# Designing a Two-Helix Binder for a Response Regulator

The target is a two-component response regulator from *Profundibacterium mesophilum*, possibly just one domain of it. Proteins of this family relay signals in bacteria, typically by accepting a phosphate group on an aspartate.

Target sequence: MMKDSSDFTPCNQAVLVVEDEWLIAMDISEQLEEVGYHIVGPAHSVKEALALIDSDLVDLALLDINLAGEQSFDIAARLEREGIPFAFLTGNTATAHSRNFSAAAVLSKPVQSAELVECVHSIAPLRVG

The binder is a 68-residue miniprotein whose contacts come from two helices.

Starting design: SREEVLRAFAEKERRVRRRMESMFRQRVRVLGLSGREAARLLREFEADFEEFRRFLRAELERALRALQ

A model of the two together, with the target as the first chain:
């Protein structure tokens, strides 16, 4: 019997948020928690994000493409290997590409609340009972 | 009402503070930070929280003007 099933699937699933602008990261985290998601991180760097994937359950992820002078593609590669769905967040060059990755979505910053929630809901894995 | 707006903003400040504290502890644990590294991270978190408070104050002022 699942105590955290008071919301829809995929509510209460764990979302890794990777964003080096901490105010944006907090805003995203609050919006998702408001609708029932659990936030892993937010992570500020590639190293931190990879460590969180190693240590925590992550059901899906939101990845800023650029993180403090490095790119999040190593994180994306890891998520693909693990079968974890993810979306990229982009600041201004939405066509600056996901290169060899099968991201489930791409969102433009600043991200509107409804757009963010709909994206996360659409990519979250189905609950297995 | 004005009181409802003030209360909502105070609650948001507390929630964000708690999340930052939780994130700080998680980062120390997950990255295995030394005491010196953790102290530096804490100072960064405190500075970020003060930046958030300035941002929140600006939002609060705007919200209060909208009640007029």
């Amino acid at each position: 019997m699942m105590k955290d099933s008071s919301d829809f699937t995929p509510c209460n699933q764990a979302v890794l948020v990777v964003e080096d602008e901490w105010l944006i990261a907090m805003d995203i985290s609050e919006q998702l928690e408001e609708v029932g998601y659990h936030i892993v991180g937010p992570a500020h760097s590639v190293k931190e994000a990879l460590a969180l994937i190693d240590s925590d359950l992550v059901d899906l992820a939101l990845l800023d493409i650029n993180l403090a002078g490095e790119q999040s593609f190593d994180i994306a590669a890891r998520l693909e290997r693990e079968g974890i769905p993810f979306a990229f967040l982009t600041g201004n060059t939405a066509t600056a590409h996901s290169r060899n990755f099968s991201a489930a979505a791409v969102l433009s910053k600043p991200v509107q609340s409804a757009e963010l929630v709909e994206c996360v809901h659409s990519i979250a894995p189905l609950r297995v009972g | 009402s004005r009181e409802e707006v003030l209360r909502a903003f105070a609650e948001k400040e507390r929630r964000v503070r708690r999340r930052m504290e939780s994130m700080f502890r998680q980062r120390v644990r997950v990255l295995g930070l030394s005491g010196r590294e953790a102290a530096r991270l804490l100072r960064e978190f405190e500075a970020d929280f003060e930046e958030f408070r300035r941002f929140l104050r600006a939002e609060l002022e705007r919200a209060l003007r909208a009640l007029q």

Every structure and every gain or loss in binding described here is a model's prediction; none of it has been observed in an experiment.

In the starting model, helix 1 of the binder does most of the work. Its basic side chains face acidic target residues: binder Arg15 and Arg19 form salt bridges with target Glu30 and Glu33, Arg27 pairs with Glu48, and Arg29 with Asp56. Binder Lys12 lies against target Glu30. Between them, binder Met20 and Met23 cover target Trp22, Met26 and Pro42, while Gln26 and Val30 sit near target Leu52. Helix 2 adds a smaller patch, where binder Asp48, Glu51 and Phe52 touch target Trp22 and Leu23.

Each mutant below is compared with the parent sequence, meaning the best design up to that point.

## 1. R15W, Q26R and R29T

This triple mutant is predicted to impair binding severely, so the parent sequence stays as it is. In the parent, binder Arg15 and Arg29 form salt bridges with target Glu30 and Asp56, and Gln26 hydrogen-bonds to Asp56 and to the backbone of Gly41. The model finds no reliable placement for the mutant. Two replacements remove a positive charge that faces an acid, a plausible cause, but the three changes cannot be judged separately.

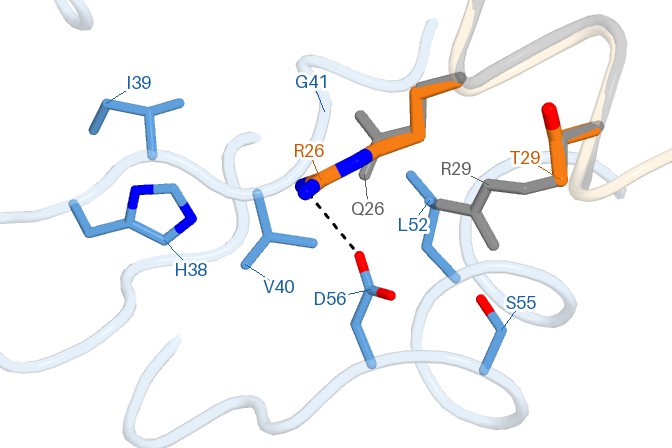
Binder replacements Q26R and R29T near target Gly41, Leu52 and Asp56, with old side chains gray, new ones orange and target residues blue. These views use one predicted model apiece and draw its polar contacts as dashes; the text goes by what most predictions agree on, which may be fewer bonds.

## 2. Q26F

Alone at position 26, phenylalanine is disfavored by the calculation, and the parent sequence is kept. The binder's Gln26 touches target Leu52 and makes hydrogen bonds to Asp56 and the backbone of Gly41. Phenylalanine's side chain cannot hydrogen-bond in this way, which probably matters more than any greasy contact it could offer Leu52. The mutant's pose is not trustworthy enough to show what replaces those contacts.

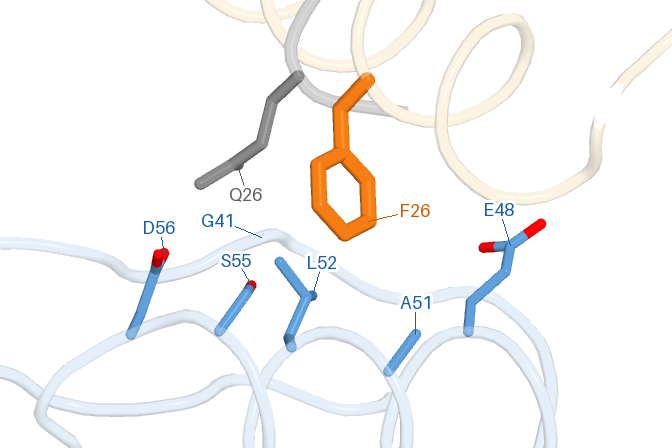
Binder replacement Q26F, with target Gly41, Leu52 and Asp56 among the residues drawn.

## 3. F45R

Here the modelled interface is essentially unchanged, and the parent sequence is retained. Position 45 lies on helix 2 of the binder, and neither the old phenylalanine nor the new arginine keeps a steady contact with the target. With nothing touched before or after, a neutral result is unsurprising.

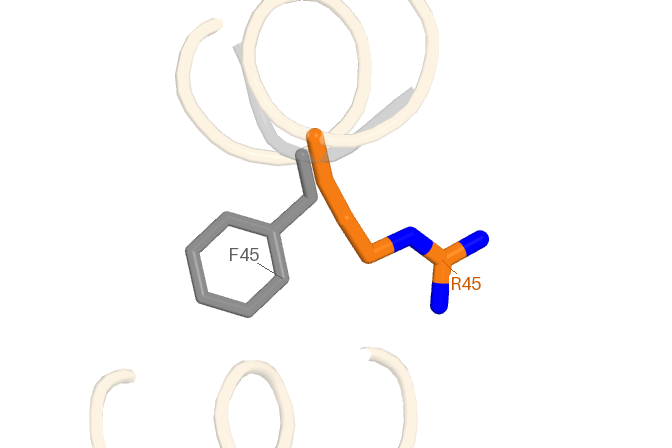
Binder replacement F45R, with no target residue close enough to be drawn.

## 4. V30W

Predicted affinity falls with this replacement, and the parent sequence carries on. Binder Val30 is a compact side chain on helix 1, resting against target Ala51 and Leu52. Tryptophan is also largely hydrophobic but far bulkier, so crowding is a reasonable guess. The model does not place the mutant with any assurance, so the clash itself cannot be confirmed.

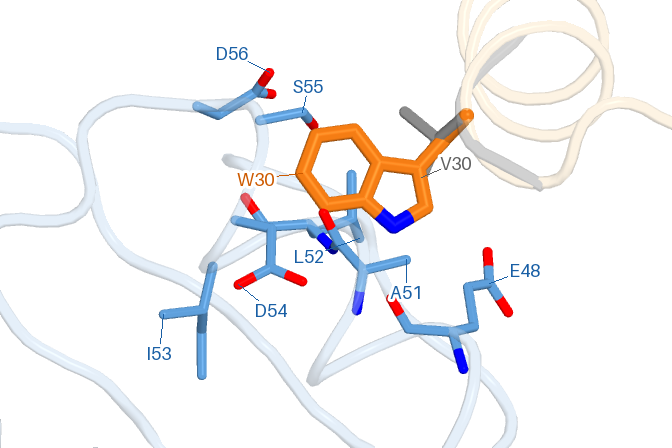
Binder replacement V30W laid onto the parent's pose, near target Ala51 and Leu52.

## 5. L31I

Even this conservative swap is predicted to impair binding, leaving the parent sequence in place. Binder Leu31, near the end of helix 1, lies against target Glu48. Isoleucine is equally hydrophobic and the same size, differing only in where it branches. The contacts do not explain the loss, and the mutant's pose is too uncertain to help.

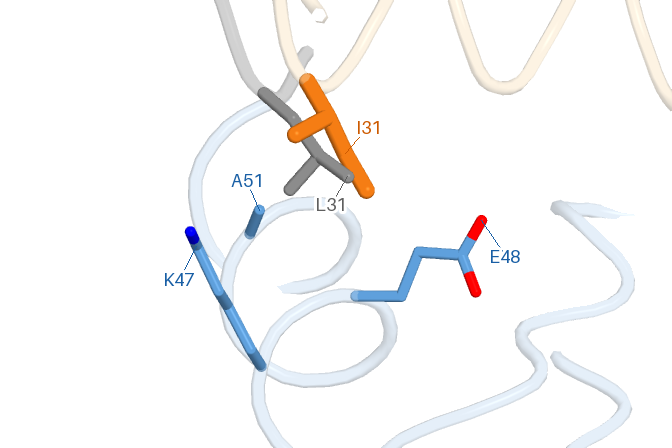
Binder replacement L31I beside target Lys47, Glu48 and Ala51.

## 6. L31H, F45R and D48A

With these three replacements together the modelled interface improves, and the triple mutant becomes the new parent sequence. Binder His31 now hydrogen-bonds to target Ser45 and Glu48 and also lies along Lys47, where Leu31 only touched Glu48. On helix 2, Arg45 reaches target Trp22, and Ala48 keeps the contact with Trp22 that Asp48 had.

The whole binder also shifts. Binder Val16 gains contact with target Met26 and Glu30, and Arg19 with Pro42. In exchange, Arg29 loses its salt bridge with target Asp56, Gln26 its hydrogen bond to the backbone of Gly41, and Val30 its contact with Ala51. A polar histidine plausibly suits this polar corner of the target, but the gain belongs to the set. F45R alone made no difference in the original parent, and the other two are not tested singly.

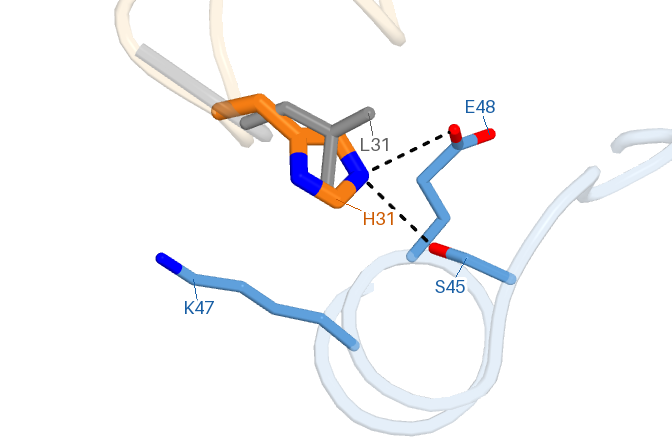
Binder replacement L31H near target Ser45, Lys47 and Glu48, with the old binder laid onto the new pose.

## 7. M20H

This replacement is strongly disfavored by the calculation, so the parent sequence does not change. Binder Met20 sits mid-helix against target Trp22 and Met26, a hydrophobic pair. Histidine is more polar and probably a poorer partner for them. No dependable pose emerges for the mutant.

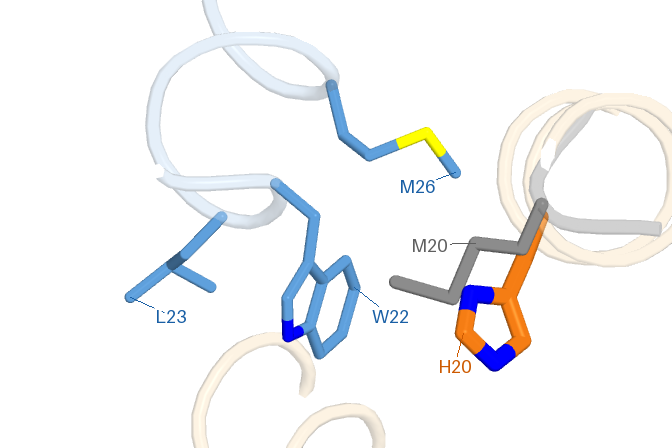
Binder replacement M20H facing target Trp22, Leu23 and Met26.

## 8. K12V

Predicted affinity falls sharply, and the parent sequence stands. Binder Lys12, toward the start of helix 1, lies against target Glu30. Valine is shorter and uncharged, so it likely gives up the attraction to that acid. The model cannot place the mutant convincingly.

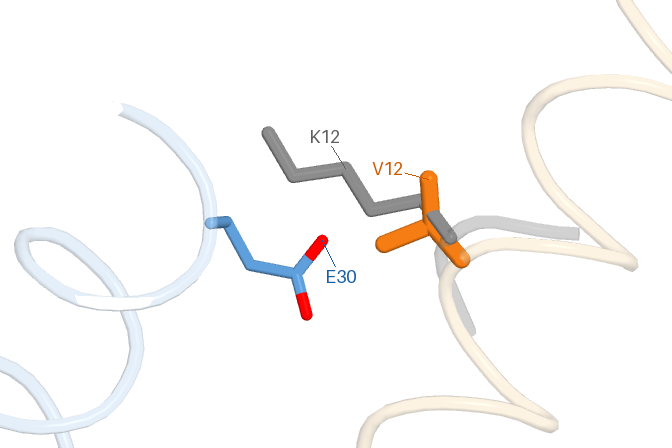
Binder replacement K12V next to target Glu30.

## 9. R27N

Asparagine at position 27 is predicted to impair binding badly, and the parent sequence is kept. Binder Arg27 forms a salt bridge with target Glu48 and a hydrogen bond with His44. Asparagine is polar but shorter and neutral, so it cannot replace the salt bridge, the likeliest reason for the drop. Its own contacts remain unknown because the pose is unreliable.

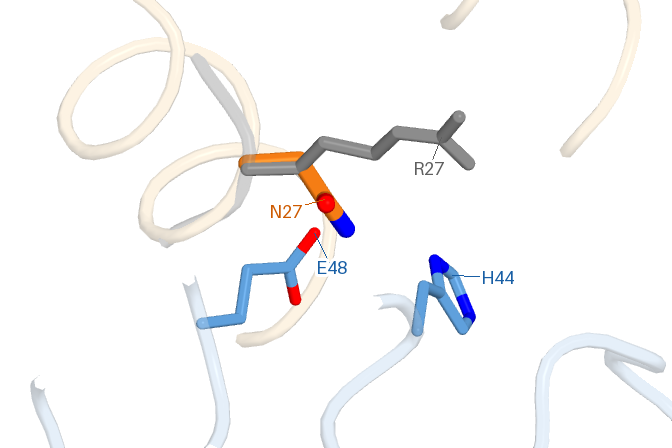
Binder replacement R27N laid onto the parent's pose, near target His44 and Glu48.

## 10. V16Q

The modelled interface improves, and this mutant becomes the parent sequence. Binder Val16 touched target Met26 and Glu30. The side chain of Gln16 still rests on Met26 and adds a hydrogen bond to that residue's backbone, something valine's side chain cannot do and a plausible source of the gain. Nearby, binder Phe52 picks up contact with target Met26 while binder Met23 lets go of it.

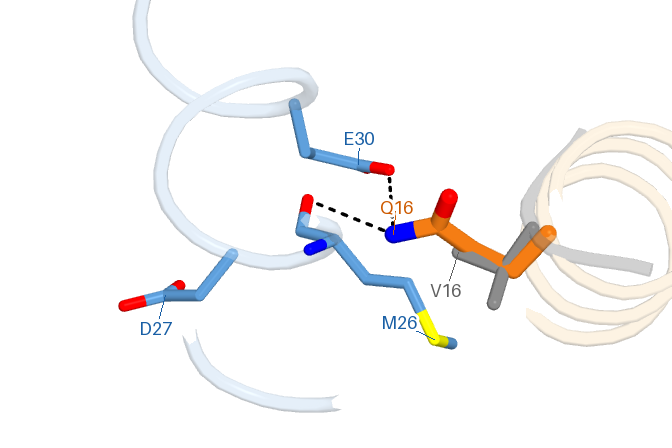
Binder replacement V16Q near target Met26, Asp27 and Glu30.

## 11. R27M

Methionine at position 27 brings a large predicted loss, and the parent sequence remains. In the current parent, binder Arg27 lies against target His44 and hydrogen-bonds to it. Methionine is long enough to fill similar space, but it has no charge and is a poor hydrogen-bonding partner, so length alone appears insufficient. Once more, the model offers no secure pose.

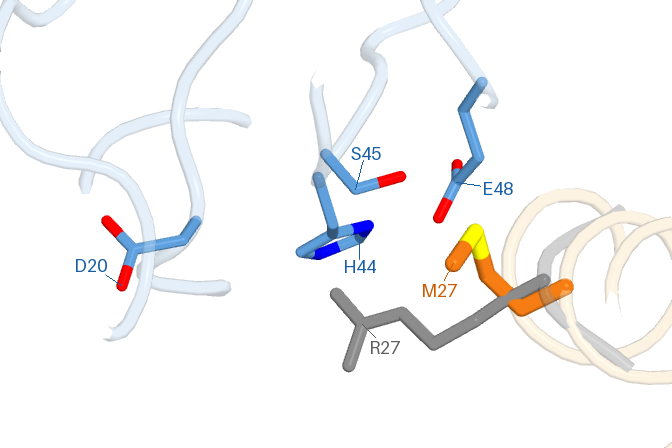
Binder replacement R27M laid onto the parent's pose, with target His44, Ser45 and Glu48 among the residues drawn.

## 12. F52Y

Adding a single hydroxyl group here is heavily disfavored by the calculation, and the parent sequence holds. Binder Phe52, on helix 2, touches target Met26, and Tyr52 touches the same residue. The listed contacts therefore do not account for so large a fall.

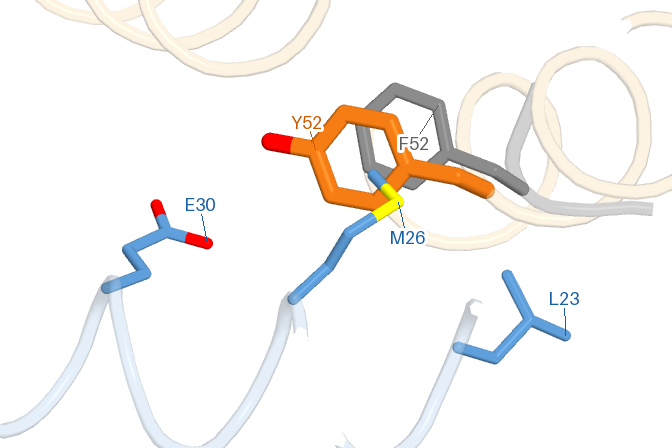
Binder replacement F52Y near target Leu23, Met26 and Glu30.

## 13. R19D

The modelled interface deteriorates greatly, leaving the parent sequence untouched. Binder Arg19 forms a salt bridge with target Glu33 and lies against Met26, Ser29 and Pro42. Aspartate reverses the charge, so attraction to Glu33 would probably turn into repulsion. The mutant has no trustworthy placement.

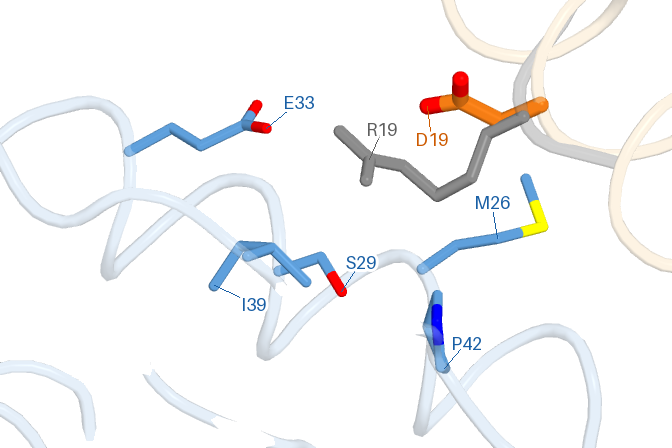
Binder replacement R19D laid onto the parent's pose, with target Ser29, Glu33 and Pro42 among the residues drawn.

## 14. E51W

Tryptophan at position 51 is predicted to impair binding, and the parent sequence continues. Binder Glu51, on helix 2, touches target Leu23, and Trp51 does too. A large aromatic beside a leucine looks sensible on paper, yet the prediction goes the other way, and the contacts do not say why.

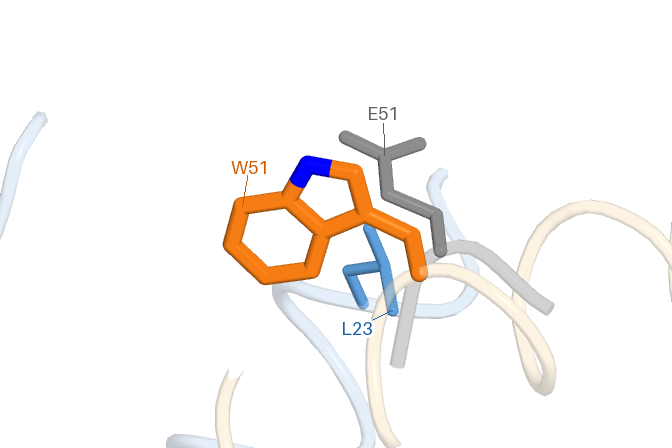
Binder replacement E51W beside target Leu23.

## 15. F24I, R27A and R45K

Predicted affinity drops steeply for this trio, and the parent sequence is retained. Binder Ile24 rests on target Trp22, which Phe24 only grazed, and Lys45 keeps the contact with Trp22 that Arg45 had. Ala27, however, loses the hydrogen bond and contact with target His44 and merely grazes Glu48. Binder Leu41 and Ala48 also come away from Trp22. The loss of arginine at position 27 is a likely contributor, though the trio does not isolate it.

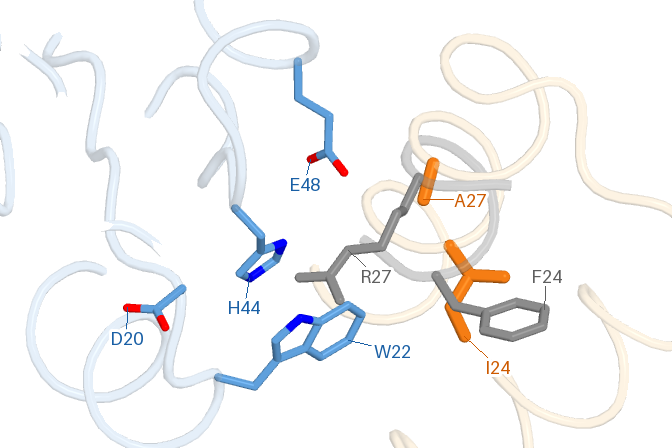
Binder replacements R27A and F24I, with target Trp22, His44 and Glu48 among the residues drawn.

## 16. R27P

Proline at position 27 is predicted to be far worse, so the parent sequence persists. Binder Arg27's hydrogen bond and contact with target His44 are again at stake. Proline is uncharged, like the other replacements tried here, and it also tends to disrupt helices, a probable extra cost within helix 1. The model settles on no firm pose.

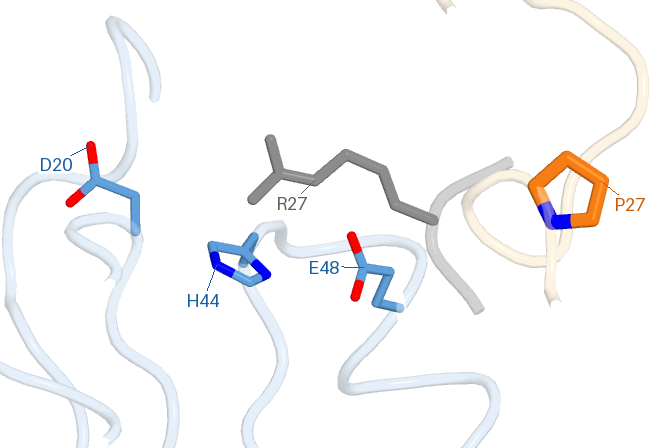
Binder replacement R27P laid onto the parent's pose, near target Asp20, His44 and Glu48.

## 17. K12R

This replacement is favored by the calculation and is carried forward as the new parent sequence. Binder Lys12 lay against target Glu30, and Arg12 forms a salt bridge with it. Binder Gln16 also gains contact with Glu30. Both residues at position 12 are positively charged, so the benefit plausibly comes from arginine engaging the acid more fully.

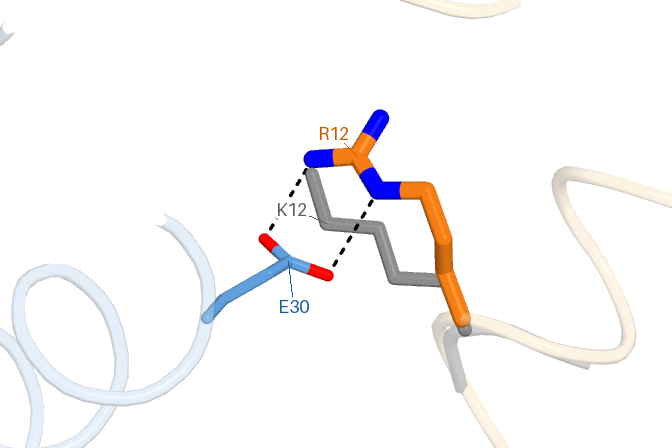
Binder replacement K12R next to target Glu30.

## 18. E44I

The modelled interface deteriorates markedly, and the parent sequence stays. Binder Glu44, on helix 2, only brushes target Trp22. Isoleucine might be expected to suit a tryptophan, but no believable pose results. So slight an original contact does not explain a loss this large.

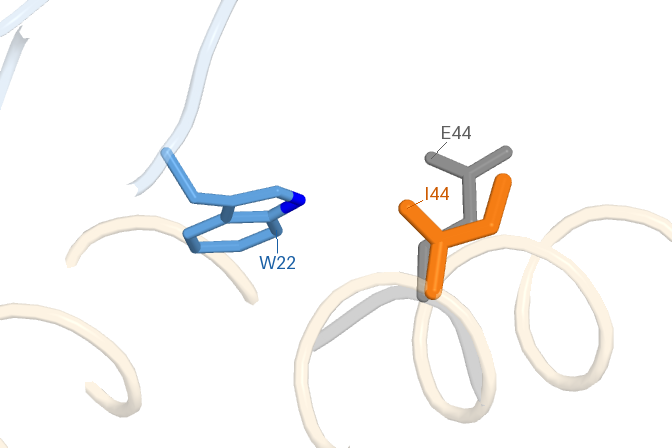
Binder replacement E44I laid onto the parent's pose, near target Trp22.

## The best design

The best design of the run is the K12R mutant, which also carries V16Q, L31H, F45R and D48A. Its predicted binding is far better than the starting design's, and its modelled interface is confident.

Final design: SREEVLRAFAERERRQRRRMESMFRQRVRVHGLSGREAARLLREREAAFEEFRRFLRAELERALRALQ

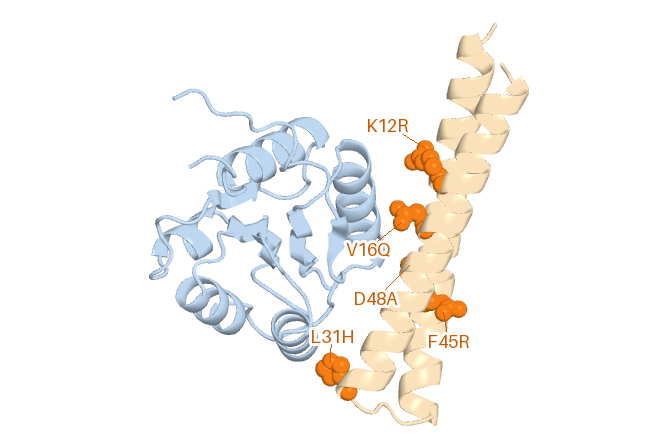
The whole final complex, with the target pale blue, the binder pale orange, and the side chains that differ from the start as orange spheres.

## What this target wants from a binder

The predictions favor a basic edge along helix 1 of the binder. Arginine at position 12 pairs with target Glu30, Arg19 with Glu33, and Arg27 with Glu48. At position 12, arginine is preferred to lysine, and valine does badly. Position 19 does not tolerate a reversed charge. Position 27 is the most thoroughly tested: asparagine, methionine and proline all fail alone, and alanine fails as part of a trio. Neither polarity nor length by itself seems to replace arginine there.

Between these charges, the target offers a hydrophobic patch around Trp22 and Met26. Binder Met20 covers both, and the polar histidine is a poor substitute. Binder Met23 spans Trp22, Pro42 and His44. A polar side chain can still pay off at the edge of this patch: Gln16 touches Met26 while hydrogen-bonding to its backbone.

Near the end of helix 1, the surroundings are more polar. Histidine at position 31 meets target Ser45, Lys47 and Glu48, and it comes with a predicted gain, though only alongside two other changes. Isoleucine at that position is disfavored. Position 30 favors the compact valine over tryptophan, and position 26 favors glutamine over phenylalanine.

Helix 2 calls for restraint. Binder Leu41, Arg45 and Ala48 gather around target Trp22, but the benefit of Arg45 and Ala48 is known only in combination. Phenylalanine at 52 and glutamate at 51 and 44 are best left alone, even though the contacts do not explain why their replacements fare so poorly.

In short, the predictions favor matching the target's acids with arginine, keeping flexible hydrophobic side chains over Trp22 and Met26, and adding polar groups where they can form hydrogen bonds. They advise against removing or reversing the key positive charges, and against assuming that a larger hydrophobic side chain will raise predicted affinity.